# Shaping a nanobody against a Clostridium DUF2577 protein

The target, a DUF2577 domain-containing protein from Clostridium: MDYGIEFAQWLKKRNNKDRIGTTIGEVVRGGLDYRISIMDNKLYLDPSNSTLCNSLKDRVEERTIELNNTSYNAKITYSNILKKYDKVLVIENESGQHFFIVDKI

The starting nanobody: EVQLVESGGGLVQPGGSLRLSCVGSGRLDKFNSLGWYRQAPGQEPEFLARITNKGSTIYADSVKGRFTISRDLAKSTVYLQMDYLKPEDTAVYYCNARGGRPPDDAWGQGTQVTVSS

Backbone model:
Amino acid sequence: MDYGIEFAQWLKKRNNKDRIGTTIGEVVRGGLDYRISIMDNKLYLDPSNSTLCNSLKDRVEERTIELNNTSYNAKITYSNILKKYDKVLVIENESGQHFFIVDKI
Amino acid sequence: EVQLVESGGGLVQPGGSLRLSCVGSGRLDKFNSLGWYRQAPGQEPEFLARITNKGSTIYADSVKGRFTISRDLAKSTVYLQMDYLKPEDTAVYYCNARGGRPPDDAWGQGTQVTVSS
Repeated sequence: MDYGIEFAQWLKKRNNKDRIGTTIGEVVRGGLDYRISIMDNKLYLDPSNSTLCNSLKDRVEERTIELNNTSYNAKITYSNILKKYDKVLVIENESGQHFFIVDKI
Repeated sequence: EVQLVESGGGLVQPGGSLRLSCVGSGRLDKFNSLGWYRQAPGQEPEFLARITNKGSTIYADSVKGRFTISRDLAKSTVYLQMDYLKPEDTAVYYCNARGGRPPDDAWGQGTQVTVSS
């Protein structure tokens, strides 16, 4: 039984020629009010039409660090993760109205 | 082409409040989002707040809890309510309307806010 043919047909039915699908974006600006260019600068992504995955967000994490049986509380600040000209993997959702910005390449 | 005009800036004492208005020459509901930035002399522009076409809001940490963005699309107006103002809030404030395709931004000419005792 050739499940590969069925899978390929399923992928074809899911693909709409108007959809962007999976593409590479270039960071125009990072930070909270980010902007990503896709489709050779034909479309911009920002917080209004996309979601950054958590690994790409500027954030503060709190962690407990143990040194010589003494626990310390530490804050780890992740800042400027996305910088101008960084390349990112972008995935379009099923409806084509929203994008996920997944990781740096 | 939509033109944006800010108003409501001025001199205010620390701890005071101001409401900025930004009026568009045309409909603002065609943009993906509306926002506010500020720039103090010798500094890079700083993002403050954005409201999306779905009504979601985003605030910079430096102003969260003190500033509130809102809009009245029937009046083609976006607002920035600024409370508990500090001297470091002194800057020129710009409103912005953002589309999804280049060239897509509209910017106002700015309004000066000065917080000084």

The target site combines strand residues (Arg29, Arg35, Lys42 to Tyr44) with loops (Leu32 to Tyr34, Asp46 to Asn49). The nanobody meets it through its framework, CDR2 and CDR3. Numbering is sequential along each chain and follows no antibody scheme.

All structures and outcomes here are computed, and none has been confirmed by experiment. Each variant mutates the template, the best nanobody so far, and is compared with it.

## 1. I58L+G100Y+D105E

In brief, what does I58L+G100Y+D105E mean for binding?

A large predicted improvement. In CDR3, Tyr100 keeps glycine's backbone hydrogen bond with target Tyr44, adds a hydrogen bond to Ser48 and rests against Asn49. The salt bridge from binder position 105 moves from target Arg35 to Arg29, while Leu58 in CDR2 covers target Leu32 and Pro47 as isoleucine did. This comparison cannot divide the credit, and all three mutations enter the template.

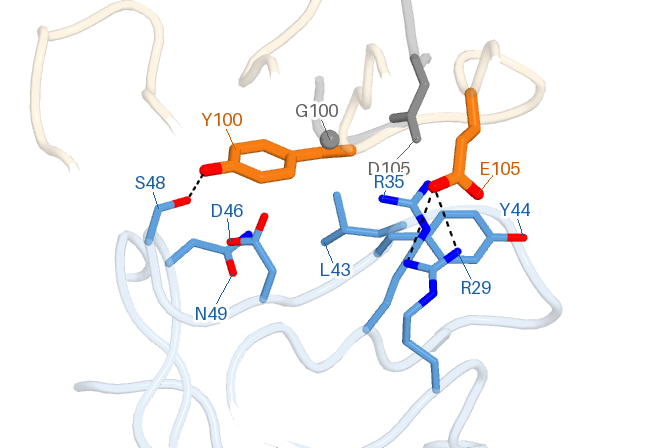
G100Y and D105E near target Arg29, Arg35, Tyr44, Ser48 and Asn49, with old side chains gray, new ones orange and target residues blue. These views use one predicted model apiece and draw its polar contacts as dashes; a bond that most other predictions lack is treated as absent in the text.

## 2. E105Y

After E105Y, how well does the nanobody bind?

Much less well, by prediction. Binder Glu105 pairs with target Arg29, whereas the tyrosine variant cannot be placed reliably. Losing a negative charge beside arginine is a plausible cause.

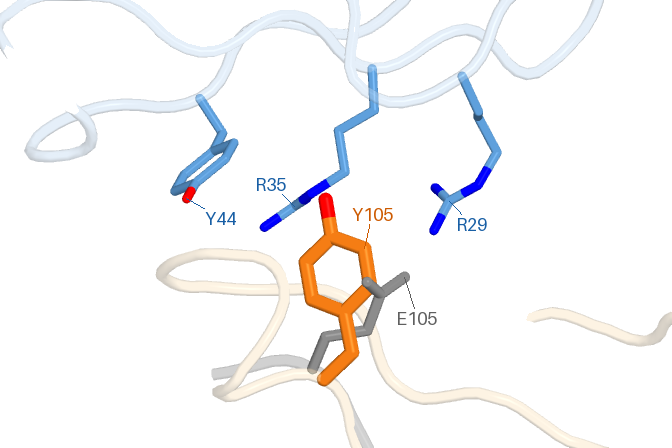
E105Y overlaid on the earlier pose, near target Arg29, Arg35 and Tyr44.

## 3. L58G

Does L58G hurt or help binding?

It is predicted to hurt badly. Binder Leu58 lies against target Leu32 and Pro47, and with glycine no dependable complex emerges. This nonpolar patch probably needs a side chain to cover it.

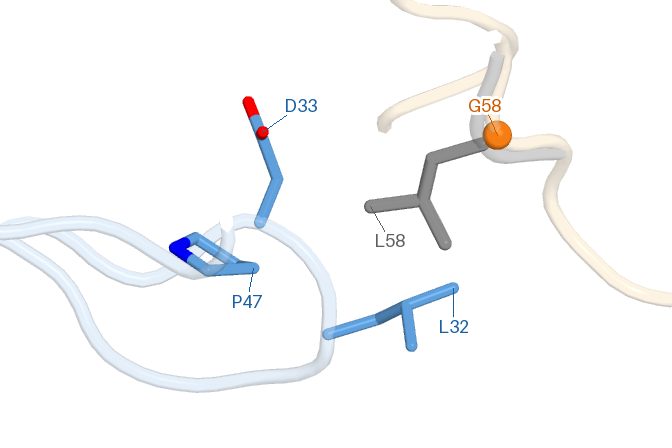
L58G overlaid on the earlier pose, near target Leu32, Asp33 and Pro47.

## 4. G99S

Does G99S raise binding?

No, it sharply lowers predicted binding. Gly99 in CDR3 hydrogen-bonds to target Arg35 through its backbone, while the serine variant's placement is uncertain. The loop may need a conformation that glycine adopts more easily.

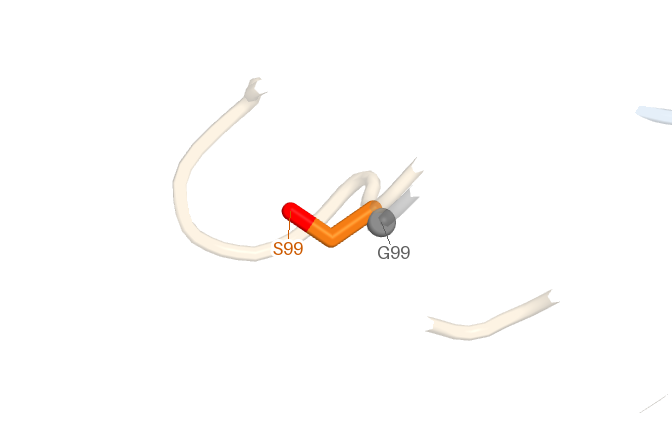
G99S overlaid on the earlier pose, with no target residue close enough to draw.

## 5. L34S

Suppose L34S is introduced: what happens to binding?

It is expected to improve. Neither leucine nor serine at this CDR1 position touches the target consistently, so the contacts do not explain the gain. Ser34 joins the template.

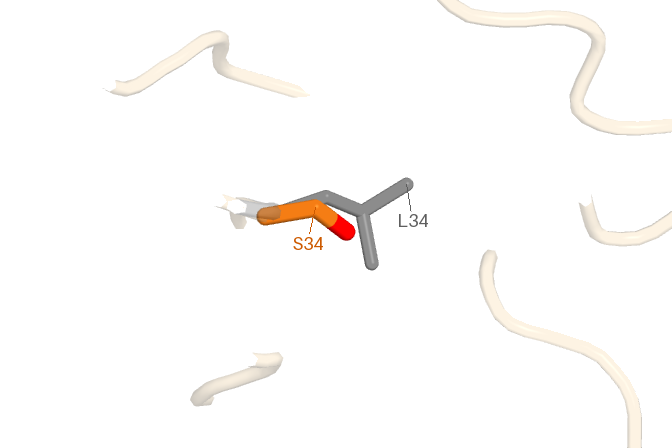
L34S, with no target residue close enough to draw.

## 6. E105D

How does E105D look for binding?

Poor: modelled binding deteriorates. The binder's glutamate forms a salt bridge with target Arg29, whereas aspartate pairs with Arg35. The charge is unchanged, so glutamate's extra methylene may position it better.

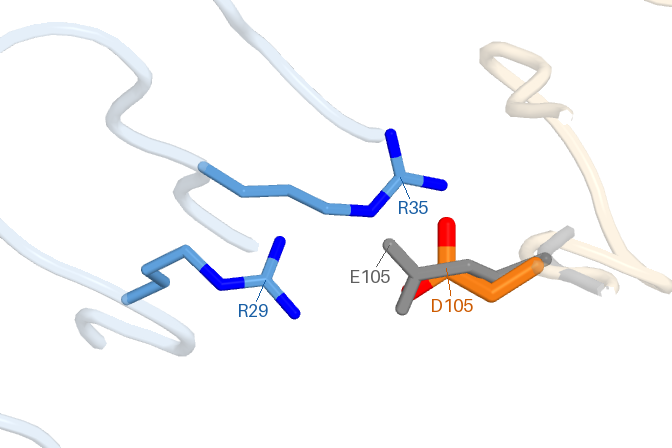
E105D beside target Arg29 and Arg35.

## 7. R98N

What is the binding consequence of R98N?

Essentially none is predicted. Arg98 in CDR3 forms salt bridges with target Asp33 and Asp46 but sits near the like charges of Arg29 and Arg35. Asparagine still touches target Arg35 and gives up both attraction and repulsion, which may roughly cancel. The template keeps Arg98.

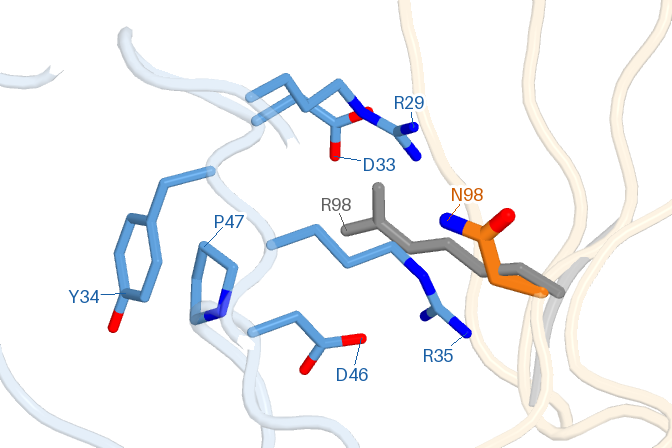
R98N among target Arg29, Asp33, Arg35 and Asp46.

## 8. S33N

How well does the nanobody bind with S33N?

Less well than before, the prediction suggests. Ser33 in CDR1 only grazes target Asp46, while asparagine hydrogen-bonds to it. The added bond does not explain the decline, and shows that a new contact need not be a gain.

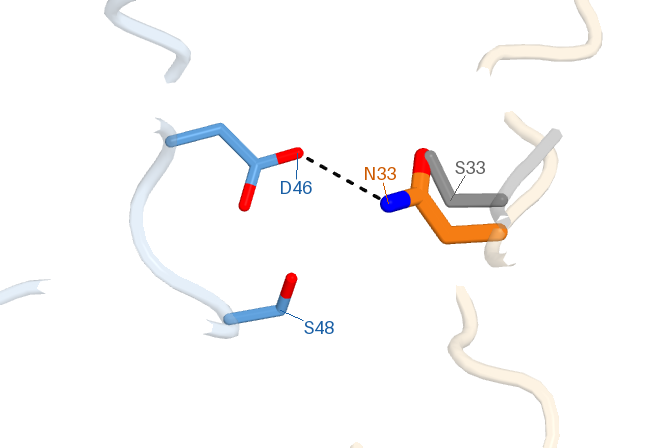
S33N near target Asp46 and Ser48.

## 9. G99H

Does G99H help or hurt?

It hurts computed binding. Binder His99 retains the backbone hydrogen bond to target Arg35, and binder Glu105 gains packing against that arginine. The cost may therefore lie in the loop's own conformation.

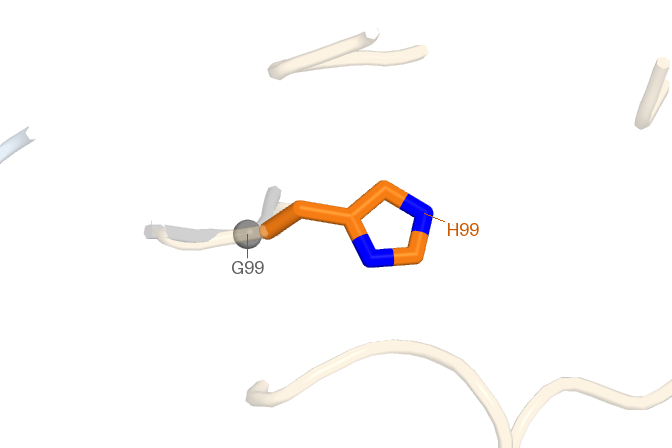
G99H, with no target residue near enough to show.

## 10. T52S

Does T52S strengthen binding?

No, predicted binding falls. Thr52 in CDR2 brushes target Ser48, while serine makes no lasting contact. Threonine's methyl group may supply a little packing or steady the loop.

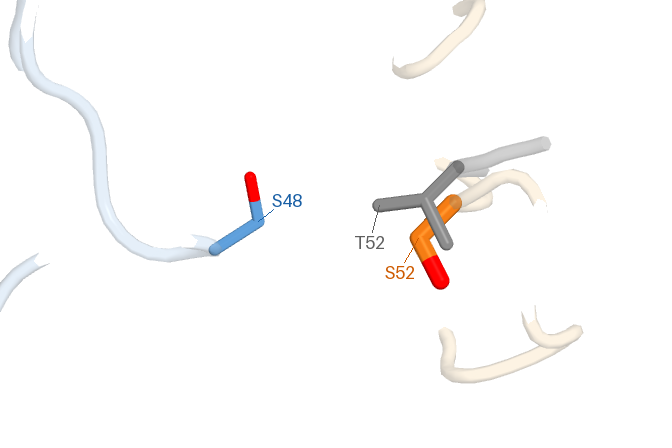
T52S near target Ser48.

## 11. S33G+Y100R+D104T

What happens if S33G+Y100R+D104T is introduced?

Binding is expected to weaken greatly. In the template, Ser33 grazes target Asp46, Tyr100 engages target Tyr44, Ser48 and Asn49, and Asp104 bonds to target Arg35 and Tyr44. The variant has no trustworthy bound arrangement, and no single mutation can be blamed.

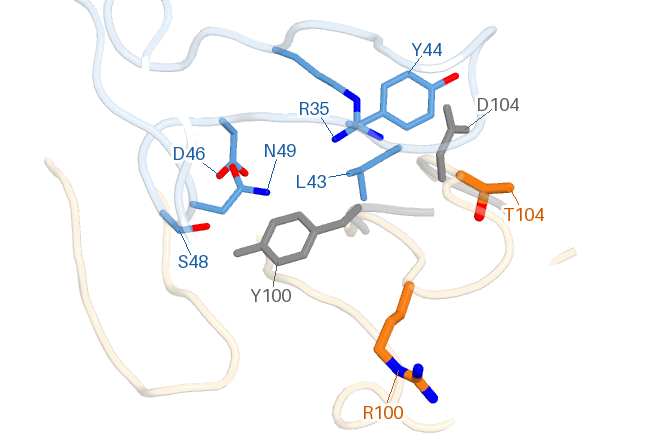
Y100R and D104T overlaid on the earlier pose, near target Arg35, Tyr44, Ser48 and Asn49.

## 12. P102D

How does P102D look?

Promising: predicted binding improves. Pro102 in CDR3 leans on target Lys42 and Tyr44, whereas Asp102 makes a backbone hydrogen bond to target Arg35. Binder Pro103 now also bonds to that arginine through its backbone and lies against target Tyr44, while binder Asp104 loses its salt bridge and packing there. Removing proline's ring may let the loop settle differently. Asp102 is carried forward.

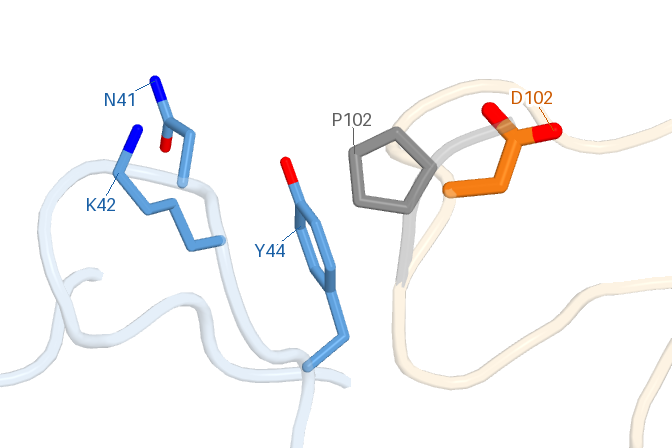
P102D near target Asn41, Lys42 and Tyr44.

## 13. E105D

In short, what does E105D bring on this template?

A decline in predicted binding. Either acid at binder position 105 now bridges to both target Arg29 and Arg35, but aspartate loses the packing against Arg35. Binder Pro103 also loses its bond to that arginine, and binder Arg101 leaves target Leu43. Length again seems to matter beyond charge.

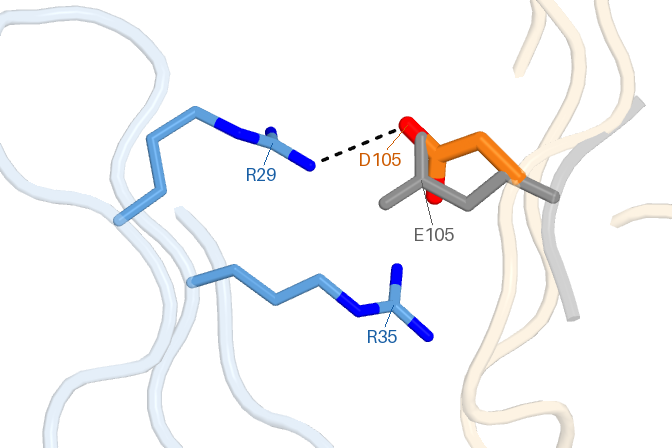
E105D beside target Arg29 and Arg35, with the old binder overlaid on the new pose.

## 14. G99L

After G99L, how well does the nanobody hold on?

Less well, as modelled. Leucine preserves the backbone hydrogen bond to target Arg35, so that contact cannot account for the loss. A loop that prefers glycine fits the results, although side-chain size does not track the penalty.

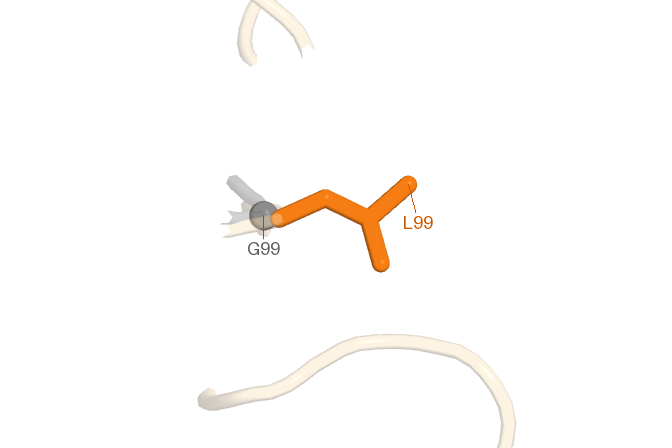
G99L, with no target residue within drawing range.

## 15. Y100G

Does Y100G hurt binding or help it?

It hurts predicted binding severely. Glycine loses tyrosine's contacts with target Ser48 and Asn49, and the backbone bond with target Tyr44 passes to binder Arg101. Binder Pro103 and Glu105 each lose a contact with target Arg35. This reversal isolates the value of Tyr100, which probably also keeps CDR3 aligned.

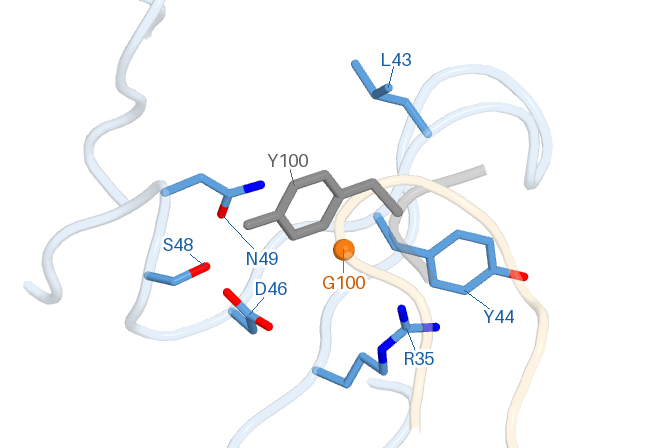
Y100G near target Arg35, Tyr44, Ser48 and Asn49.

## 16. R50K

Does R50K increase binding?

No, computed binding drops steeply. Arg50 in CDR2 lies against target Asp33 in a salt bridge, and the lysine variant finds no convincing fit. Positive charge alone appears insufficient, perhaps because arginine's reach and flat guanidinium group matter.

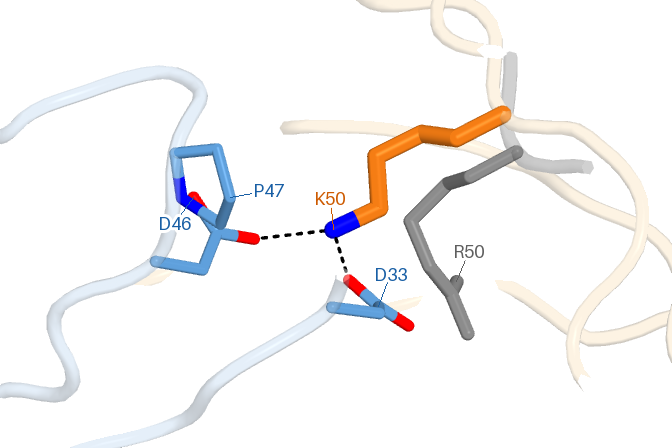
R50K near target Asp33, Asp46 and Pro47.

## 17. T52I+Y100D+E105A

Suppose the nanobody carries T52I+Y100D+E105A: what follows?

Much weaker binding is predicted. The mutations replace a light touch on target Ser48, the tyrosine beside target Asn49, and the acid serving target Arg29 and Arg35. The new contacts are too uncertain to describe, and the three effects cannot be separated.

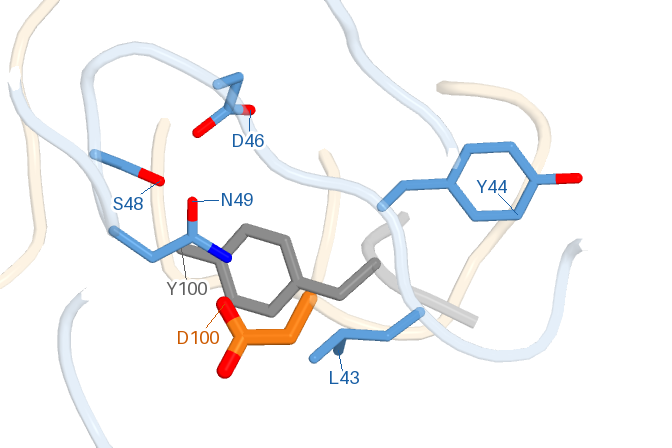
Y100D near target Tyr44, Asp46, Ser48 and Asn49.

## 18. R50G

What is the outlook for R50G?

Very poor: predicted binding falls far, and the nanobody cannot be positioned with confidence. Glycine offers neither the packing nor the salt bridge that binder Arg50 gives target Asp33, which probably explains the loss.

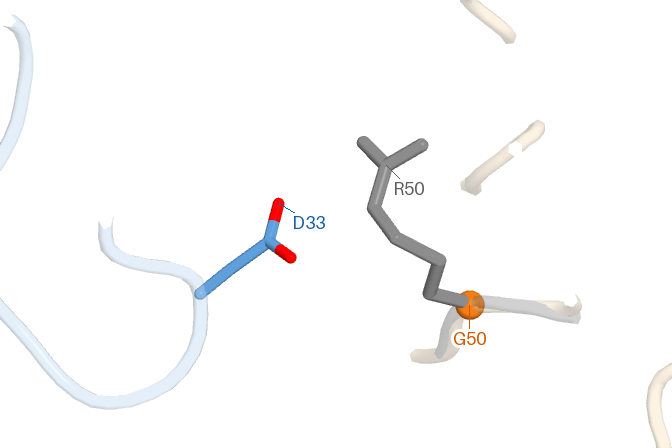
R50G overlaid on the earlier pose, beside target Asp33.

## 19. R50N+L58P+G99V

Briefly, what is the effect of R50N+L58P+G99V?

A large decline in expected binding, with no reliable placement. The binder loses the arginine paired with target Asp33, the leucine over target Leu32 and Pro47, and the glycine bonded to target Arg35. Each position is sensitive alone, but their shares here are unknown.

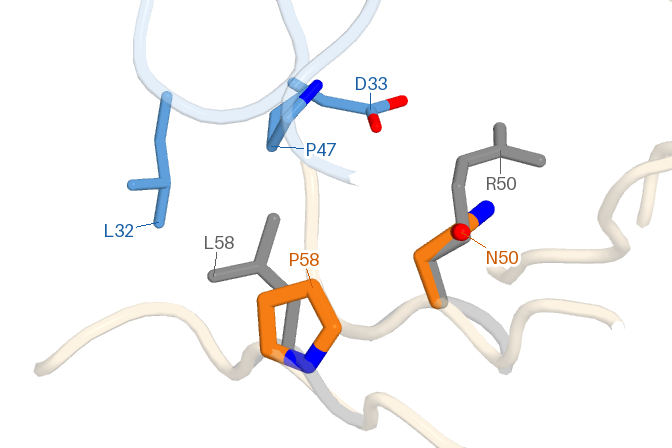
L58P and R50N overlaid on the earlier pose, near target Leu32, Asp33 and Pro47.

## The resulting design

The best design carries L34S+I58L+G100Y+P102D+D105E. Its predicted binding is far better than the starting nanobody's, with moderate confidence in the modelled interface.

Its sequence: EVQLVESGGGLVQPGGSLRLSCVGSGRLDKFNSSGWYRQAPGQEPEFLARITNKGSTLYADSVKGRFTISRDLAKSTVYLQMDYLKPEDTAVYYCNARGYRDPDEAWGQGTQVTVSS

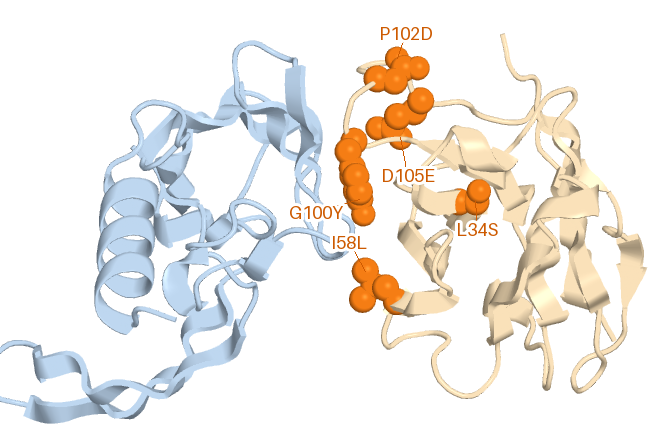
The whole final complex, with the target pale blue, the binder pale orange and side chains that differ from the start as orange spheres.

## What does this target want from a binder?

Around target Leu32, Asp33 and Pro47, the predictions favor binder Arg50 for the acid and a nonpolar side chain such as Leu58 for the hydrophobic patch. Framework Tyr37 and Phe47 also make contact here, though neither is varied.

In CDR3, they favor Gly99, Tyr100 reaching target Ser48 and Asn49, aspartate over proline at 102, and the longer acid, glutamate, at 105 beside target Arg29 and Arg35. Backbone bonds to target Arg35 and Tyr44 suggest that loop shape matters alongside side-chain chemistry. Elsewhere in the binder they prefer Ser33, Ser34 and Thr52, for less clear reasons, while position 98 accepts arginine or asparagine.

The predictions argue against adding a side chain at binder position 99, stripping those at 50, 58 or 100, and assuming that swaps of equal charge, such as R50K or E105D, are harmless.